The starting design is an 86-residue minibinder that sets four helices against a UPF0033 domain-containing protein from Hyphomicrobiales. All the structures and binding outcomes here come from computation, and none from experiment.

Target sequence: MASDPDIVDARGQKCPLPVLRMEKRLEALAPGARLVVLATDPIAKVDIPLHCRQNGHAVTFAQEAGVLRFEIVKNAG

Starting design: STRQGRFYERLKRELVRILKEEEGMSQREAERVASKTAFRVLKGIHELNGIPFDEEKVLSMDSDRVYRAIKNWFKENGVYDEYINQ

A model of the two together, with the target as the first chain:
Amino acid sequence: MASDPDIVDARGQKCPLPVLRMEKRLEALAPGARLVVLATDPIAKVDIPLHCRQNGHAVTFAQEAGVLRFEIVKNAG
Amino acid sequence: STRQGRFYERLKRELVRILKEEEGMSQREAERVASKTAFRVLKGIHELNGIPFDEEKVLSMDSDRVYRAIKNWFKENGVYDEYINQ
Repeated sequence: MASDPDIVDARGQKCPLPVLRMEKRLEALAPGARLVVLATDPIAKVDIPLHCRQNGHAVTFAQEAGVLRFEIVKNAG
Repeated sequence: STRQGRFYERLKRELVRILKEEEGMSQREAERVASKTAFRVLKGIHELNGIPFDEEKVLSMDSDRVYRAIKNWFKENGVYDEYINQ
């Protein structure tokens, strides 16, 4: 398989911790890299996508069994 | 004070507590991060509801439409009762 995406597991963490951890991990990734963020705080549904749009990262998410899974592609820089 | 402003301040206060407890941030740094985060939440709720976002006035205006959108979002998502009921 292609490389597994990097994962930030922020389940159980309250806002803004998921975004902060996402930011730190994205800083270490190459442009165009994929990152998965897992979260359970519903505020992440507005916080993560808006942060991504403000920084040019692509983002989608789905929710299953109370877990939000964000699929992020770091901007081209 | 306005209902939106009170919501913003309550949310910011809780976020500061979390940032200091979980990240060891100073009060000043936690306030900066919390303010940006609380503002993003307000902006995101506006976008979800098709409400124009006015960054200069959002905390000082008292709009039933905006406040109901905030309340409905938190109710639908089952979180932060203390942020909505005061």

The binder's first helix and the beginning of its second cover the target from Lys14 to Leu20. Helix 2 continues across target Val46, Asp47, Leu50 and Arg53, while helices 3 and 4 gather around target Pro42 and Ile43. Each step makes one change to the current lead, which at first is this design.

## Arg40 to Ile

Binder Arg40, in helix 2, forms a salt bridge with target Asp47 and rests against Leu50 and His51. Would Ile here improve our lead? No, it is a large predicted setback. The variant cannot be placed reliably on the target, perhaps because a short, uncharged side chain leaves Asp47 without a partner.

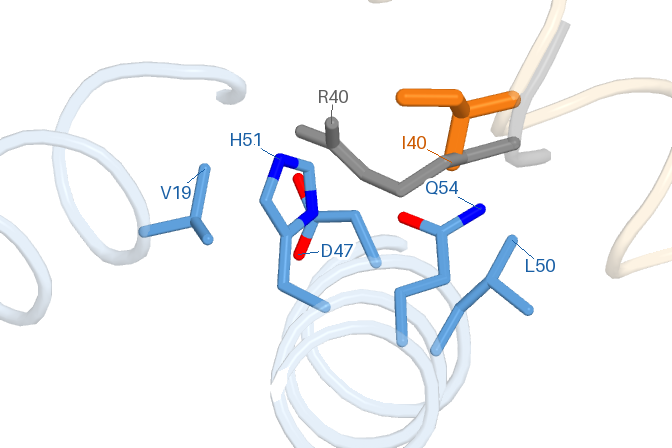
Arg40 to Ile, with the old side chain gray, the new one orange, and target residues including Asp47, Leu50 and His51 blue. Dashes in these pictures mark polar contacts in a single prediction; the discussion ignores those that don't recur across predictions.

## Trp73 to Leu

In helix 3, binder Trp73 lies against target Pro42, Ile43 and Val46. Is modelled binding preserved, improved or reduced with Leu? Predicted binding is reduced, and the pose becomes uncertain. Leu is still hydrophobic, but probably covers less of this nonpolar patch than the broad indole ring.

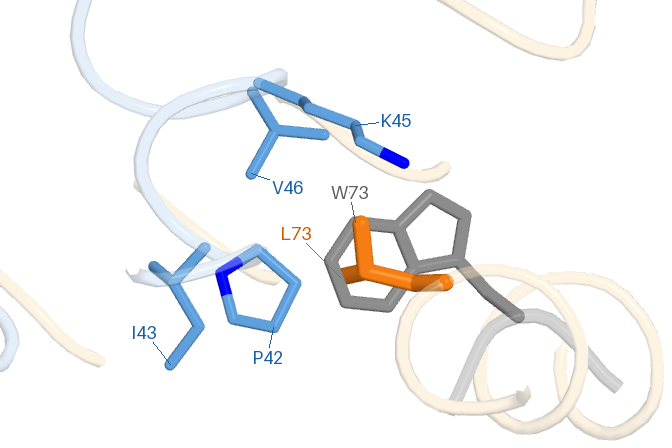
Trp73 to Leu, beside target Pro42, Ile43, Lys45 and Val46.

## Arg40 to Lys

Suppose binder Arg40, the partner of target Asp47, becomes Lys. Is this variant expected to bind less well than the current lead? Yes, much weaker binding is predicted, with no dependable pose. Positive charge alone seems insufficient: the site may need the reach and flat, hydrogen-bonding guanidinium group of Arg, which Lys and Ile both lack.

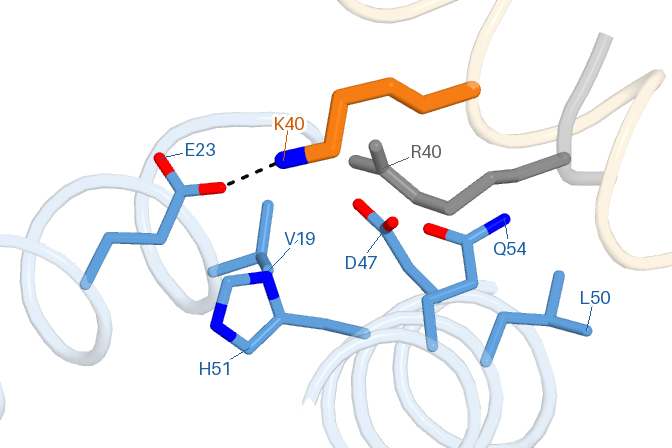
Arg40 to Lys, with target residues including Asp47, Leu50 and His51.

## Trp73 to Met

Met offers a flexible side chain where binder Trp73 meets target Pro42, Ile43 and Val46. Would this variant make a better lead? No, the prediction is a setback, and its placement is unclear. As with Leu, hydrophobicity apparently cannot stand in for the size and shape of Trp.

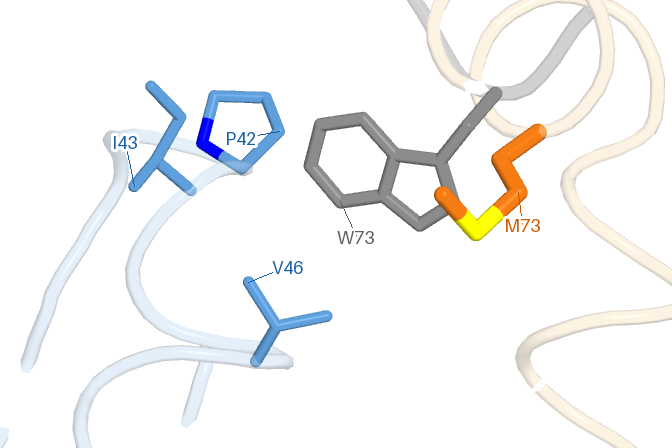
Trp73 to Met, laid onto the earlier design's pose near target Pro42, Ile43 and Val46.

## Gly44 to Tyr

Binder Gly44, in helix 2, only grazes target Val46 and Leu50. Does computed binding hold, rise or fall with Tyr there? It is predicted to fall sharply, and no clear binding arrangement emerges. The helix may pass too close to the target to admit a ring.

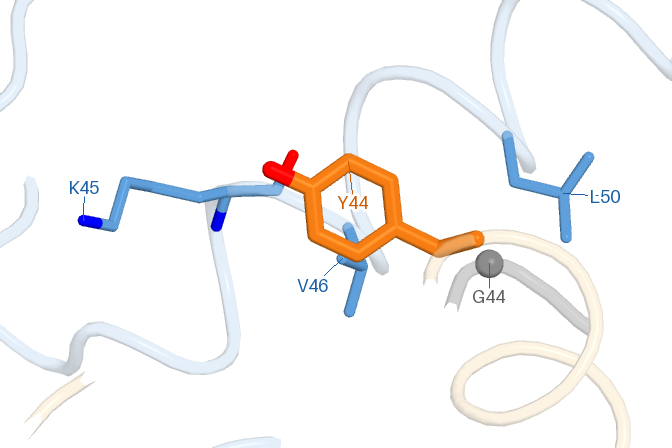
Gly44 to Tyr, overlaid on the earlier design's pose with target Lys45, Val46 and Leu50.

## Ile18 to Trp

In helix 1, binder Ile18 sits against target Lys14 and Leu17. Would a Trp variant be predicted to bind less well? Yes, far weaker binding is expected. With no trustworthy pose to inspect, we can only suspect that the bulky ring crowds this part of the interface.

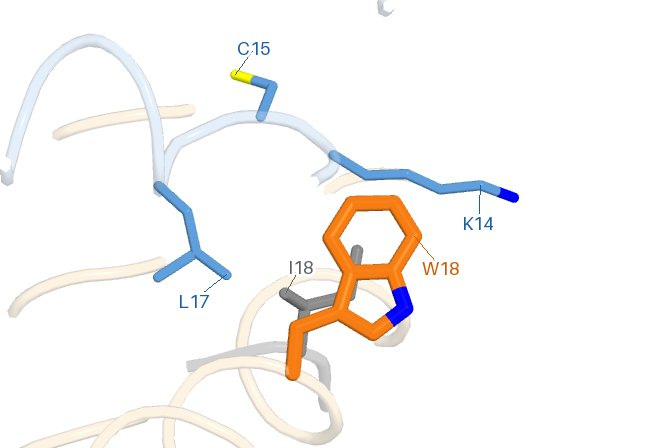
Ile18 to Trp, near target Lys14, Cys15 and Leu17.

## Lys43 to Arg

Binder Lys43, in helix 2, leans on target Leu50. Would trading it for Arg improve our lead? Yes, an improvement is predicted, and this variant becomes the current lead.

Arg43 keeps the Leu50 contact, although it lies near the like charge of target Arg53. Binder Arg40 now touches target Gln54, and binder Tyr83 meets target Ile43. Meanwhile binder Leu15 and Leu48 lose their packing against target Cys15 and Val46, respectively, and binder Tyr80 loses its hydrogen bond to target Asp41. The benefit may come from the interface resettling, since no single contact explains it.

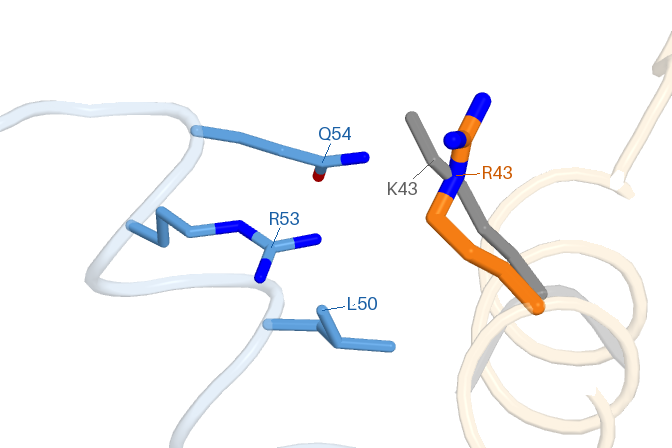
Lys43 to Arg, beside target Leu50, Arg53 and Gln54.

## Asp54 to Ser

Asp54 lies in a binder loop and makes no lasting contact with the target. Is modelled binding preserved, improved or reduced with Ser? Predicted binding is roughly preserved. Ser likewise finds no steady partner, which probably explains the indifference, and the lead keeps Asp.

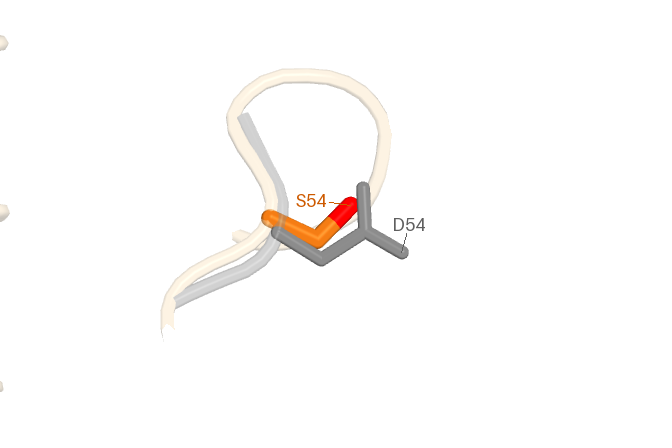
Asp54 to Ser, with no target residue near enough to be drawn.

## Glu47 to Val

Binder Glu47, in helix 2, forms a salt bridge with target Arg53. Is poorer binding to be expected with Val? Yes, a large loss is predicted, and the model offers no reliable pose. Val cannot pair with Arg53, and its branched side chain may also suit the helix less well.

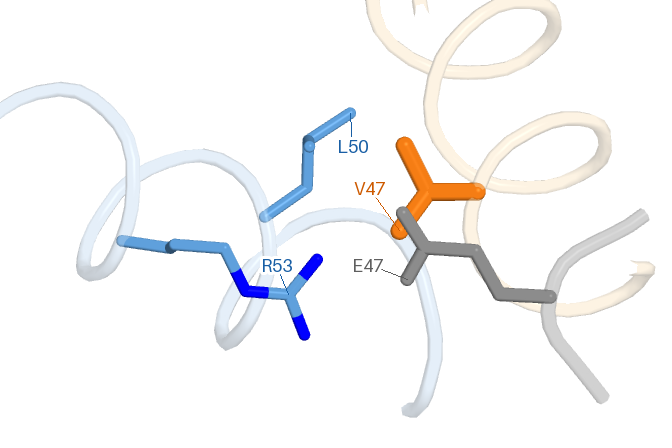
Glu47 to Val, next to target Leu50 and Arg53.

## Trp73 to Tyr

Now another aromatic residue, Tyr, replaces binder Trp73 on target Pro42, Ile43 and Val46. Would that give us a better lead? No, it is a large computed setback.

Tyr73 hydrogen-bonds to the backbone of Pro42 and still touches Val46, but no longer packs against Pro42 or Ile43. Elsewhere, binder Leu15 regains target Cys15, and binder Arg40 loses target Gln54. Taken with Leu and Met, this suggests that the patch favors the indole's broad nonpolar face, for which a hydrogen bond is poor compensation.

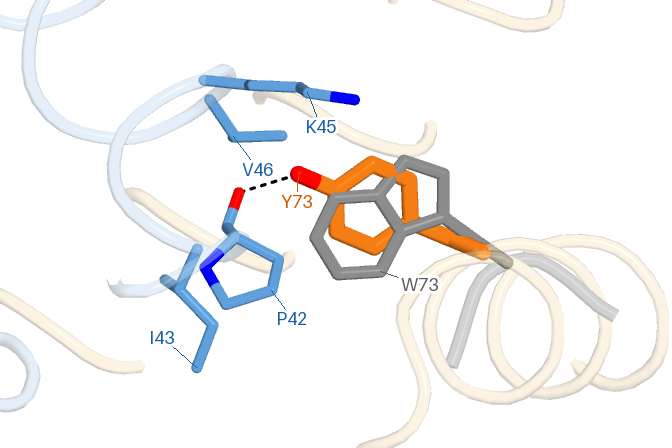
Trp73 to Tyr, with target Pro42, Ile43, Lys45 and Val46.

## Leu48 to Asp

In the current lead, Leu48 of helix 2 just brushes target Val46. Does Asp maintain, strengthen or weaken modelled binding? It greatly weakens predicted binding and leaves the pose unresolved. A charge beside a nonpolar surface may be costly, or Leu48 may help hold the binder's own fold together.

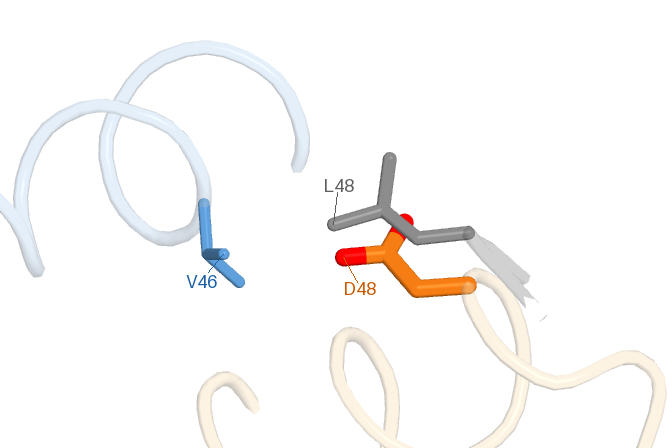
Leu48 to Asp, near target Val46.

## Glu14 to Lys

Binder Glu14, in helix 1, has only glancing contact with the target's Lys14, which happens to share its number. Is weaker binding predicted with Lys in place of this Glu? No, much better binding is expected. This variant, which also carries Arg43, becomes the current lead.

The new Lys sits near target Lys14, so that pairing of like charges does not explain the gain. Elsewhere, binder Glu82 now meets target Lys14, binder Leu15 touches target Cys15, and binder Tyr83 hydrogen-bonds to the Cys15 backbone. Binder Leu15, Ile18 and Arg40 give up contacts with target Pro16, Leu17 and Gln54, respectively. Possibly, removing a competing acid frees the target's lysine to engage helix 4.

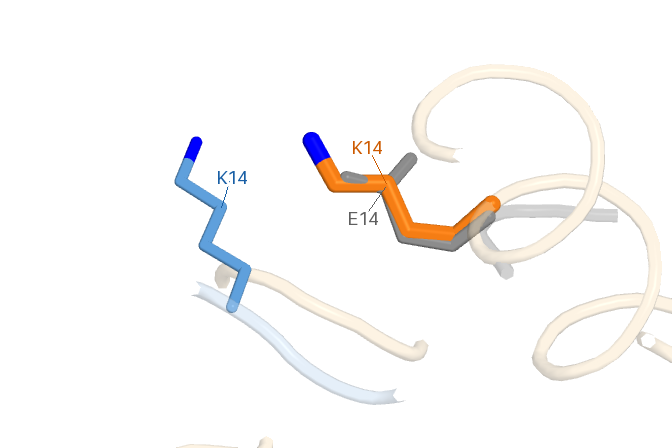
Binder Glu14 to Lys, beside the target's Lys14.

## Asn77 to Phe

Binder Asn77, in helix 3, touches target Pro42 and hydrogen-bonds to Lys45. Would Phe here improve on the current lead? No, a large setback is predicted, with no convincing placement. Phe cannot make that hydrogen bond, and its ring may be too big for the space.

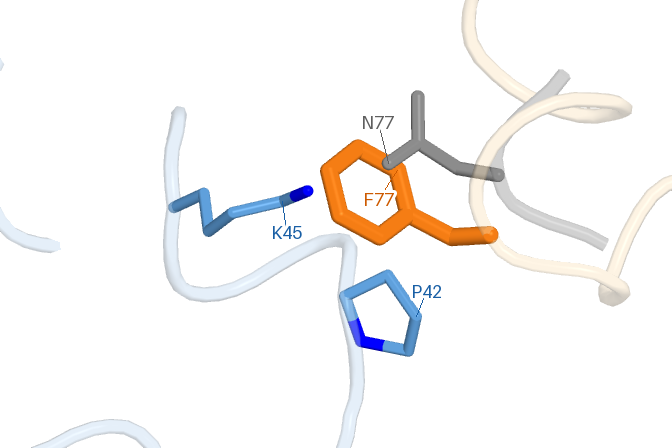
Asn77 to Phe, laid onto the earlier design's pose by target Pro42 and Lys45.

## Glu82 to Asp

In helix 4, binder Glu82 lies along target Lys14 and forms a salt bridge with it. Is predicted binding preserved, improved or reduced with the shorter Asp? Modelled binding is about the same, and the lead keeps Glu. Asp82 has no persistent target contact, so the bridge seems to contribute little, which cautions against crediting it for the gain from Glu14 to Lys.

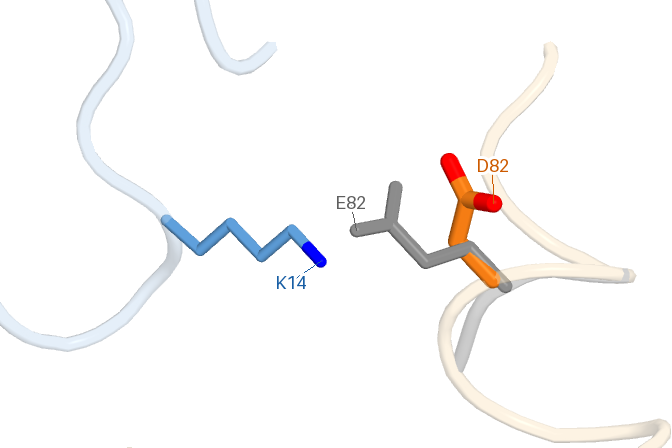
Glu82 to Asp, near target Lys14.

## Met25 to Tyr

Met25, in a binder loop, scarcely reaches target Leu20. Would a Tyr variant be expected to bind less well? Yes, far weaker binding is predicted, and the pose is in doubt. So slight a contact does not explain the loss, though a rigid ring might disturb the loop.

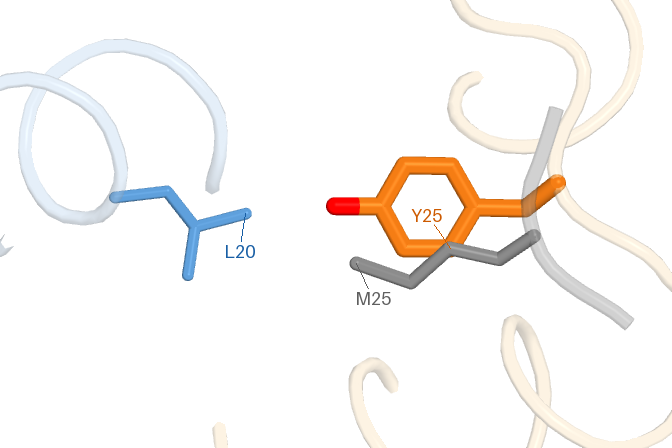
Met25 to Tyr, beside target Leu20.

## Thr37 to Tyr

Binder Thr37, in helix 2, nestles against target Pro16. Would switching to Tyr advance our lead? No, it is a large predicted setback, without a settled pose. A space that suits the small Thr probably cannot take an aromatic ring.

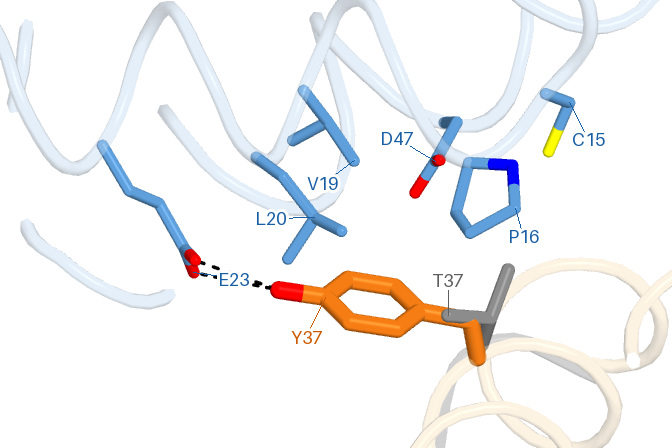
Thr37 to Tyr, among target residues including Pro16, Val19 and Leu20.

## What this target wants

The best design in the series carries Lys43 to Arg and Glu14 to Lys. It is predicted to bind far better than the start, with a confidently modelled interface.

Final design: STRQGRFYERLKRKLVRILKEEEGMSQREAERVASKTAFRVLRGIHELNGIPFDEEKVLSMDSDRVYRAIKNWFKENGVYDEYINQ

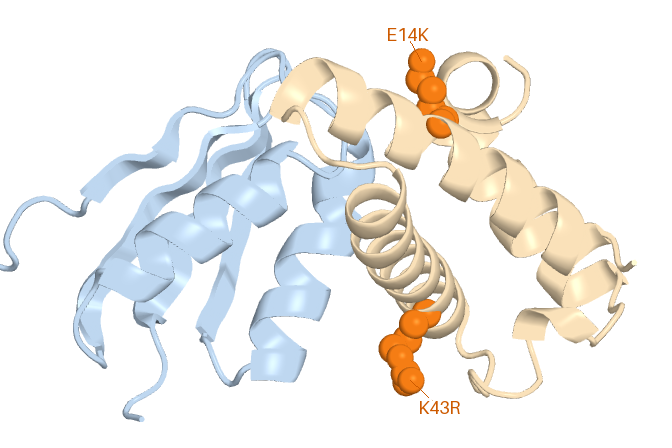
The whole final complex, with the target pale blue, the binder pale orange, and the side chains that differ from the start as orange spheres.

Along helix 2, the predictions favor binder Arg40 and Glu47 paired with target Asp47 and Arg53, and Arg43 against target Leu50. In helix 3 they favor Trp73 over target Ile43 and Val46, and the small, polar Asn77 at target Pro42 and Lys45. Binder Phe74, Val79 and Tyr83 surround target Ile43, while Leu15, Ile18 and Leu19 cover the target loop from Lys14 to Pro16, although of these only Ile18 is varied. Lys is preferred to Glu at binder position 14 despite the nearby like charge, and positions 54 and 82 tolerate the changes tried.

The predictions disfavor large aromatic rings at binder positions 18, 25, 37, 44 and 77, and an acid at 48, so light contact should not be read as spare room. They also favor leaving Arg40 and Trp73 as they are, since even their close chemical relatives, Lys and Tyr, fall far short.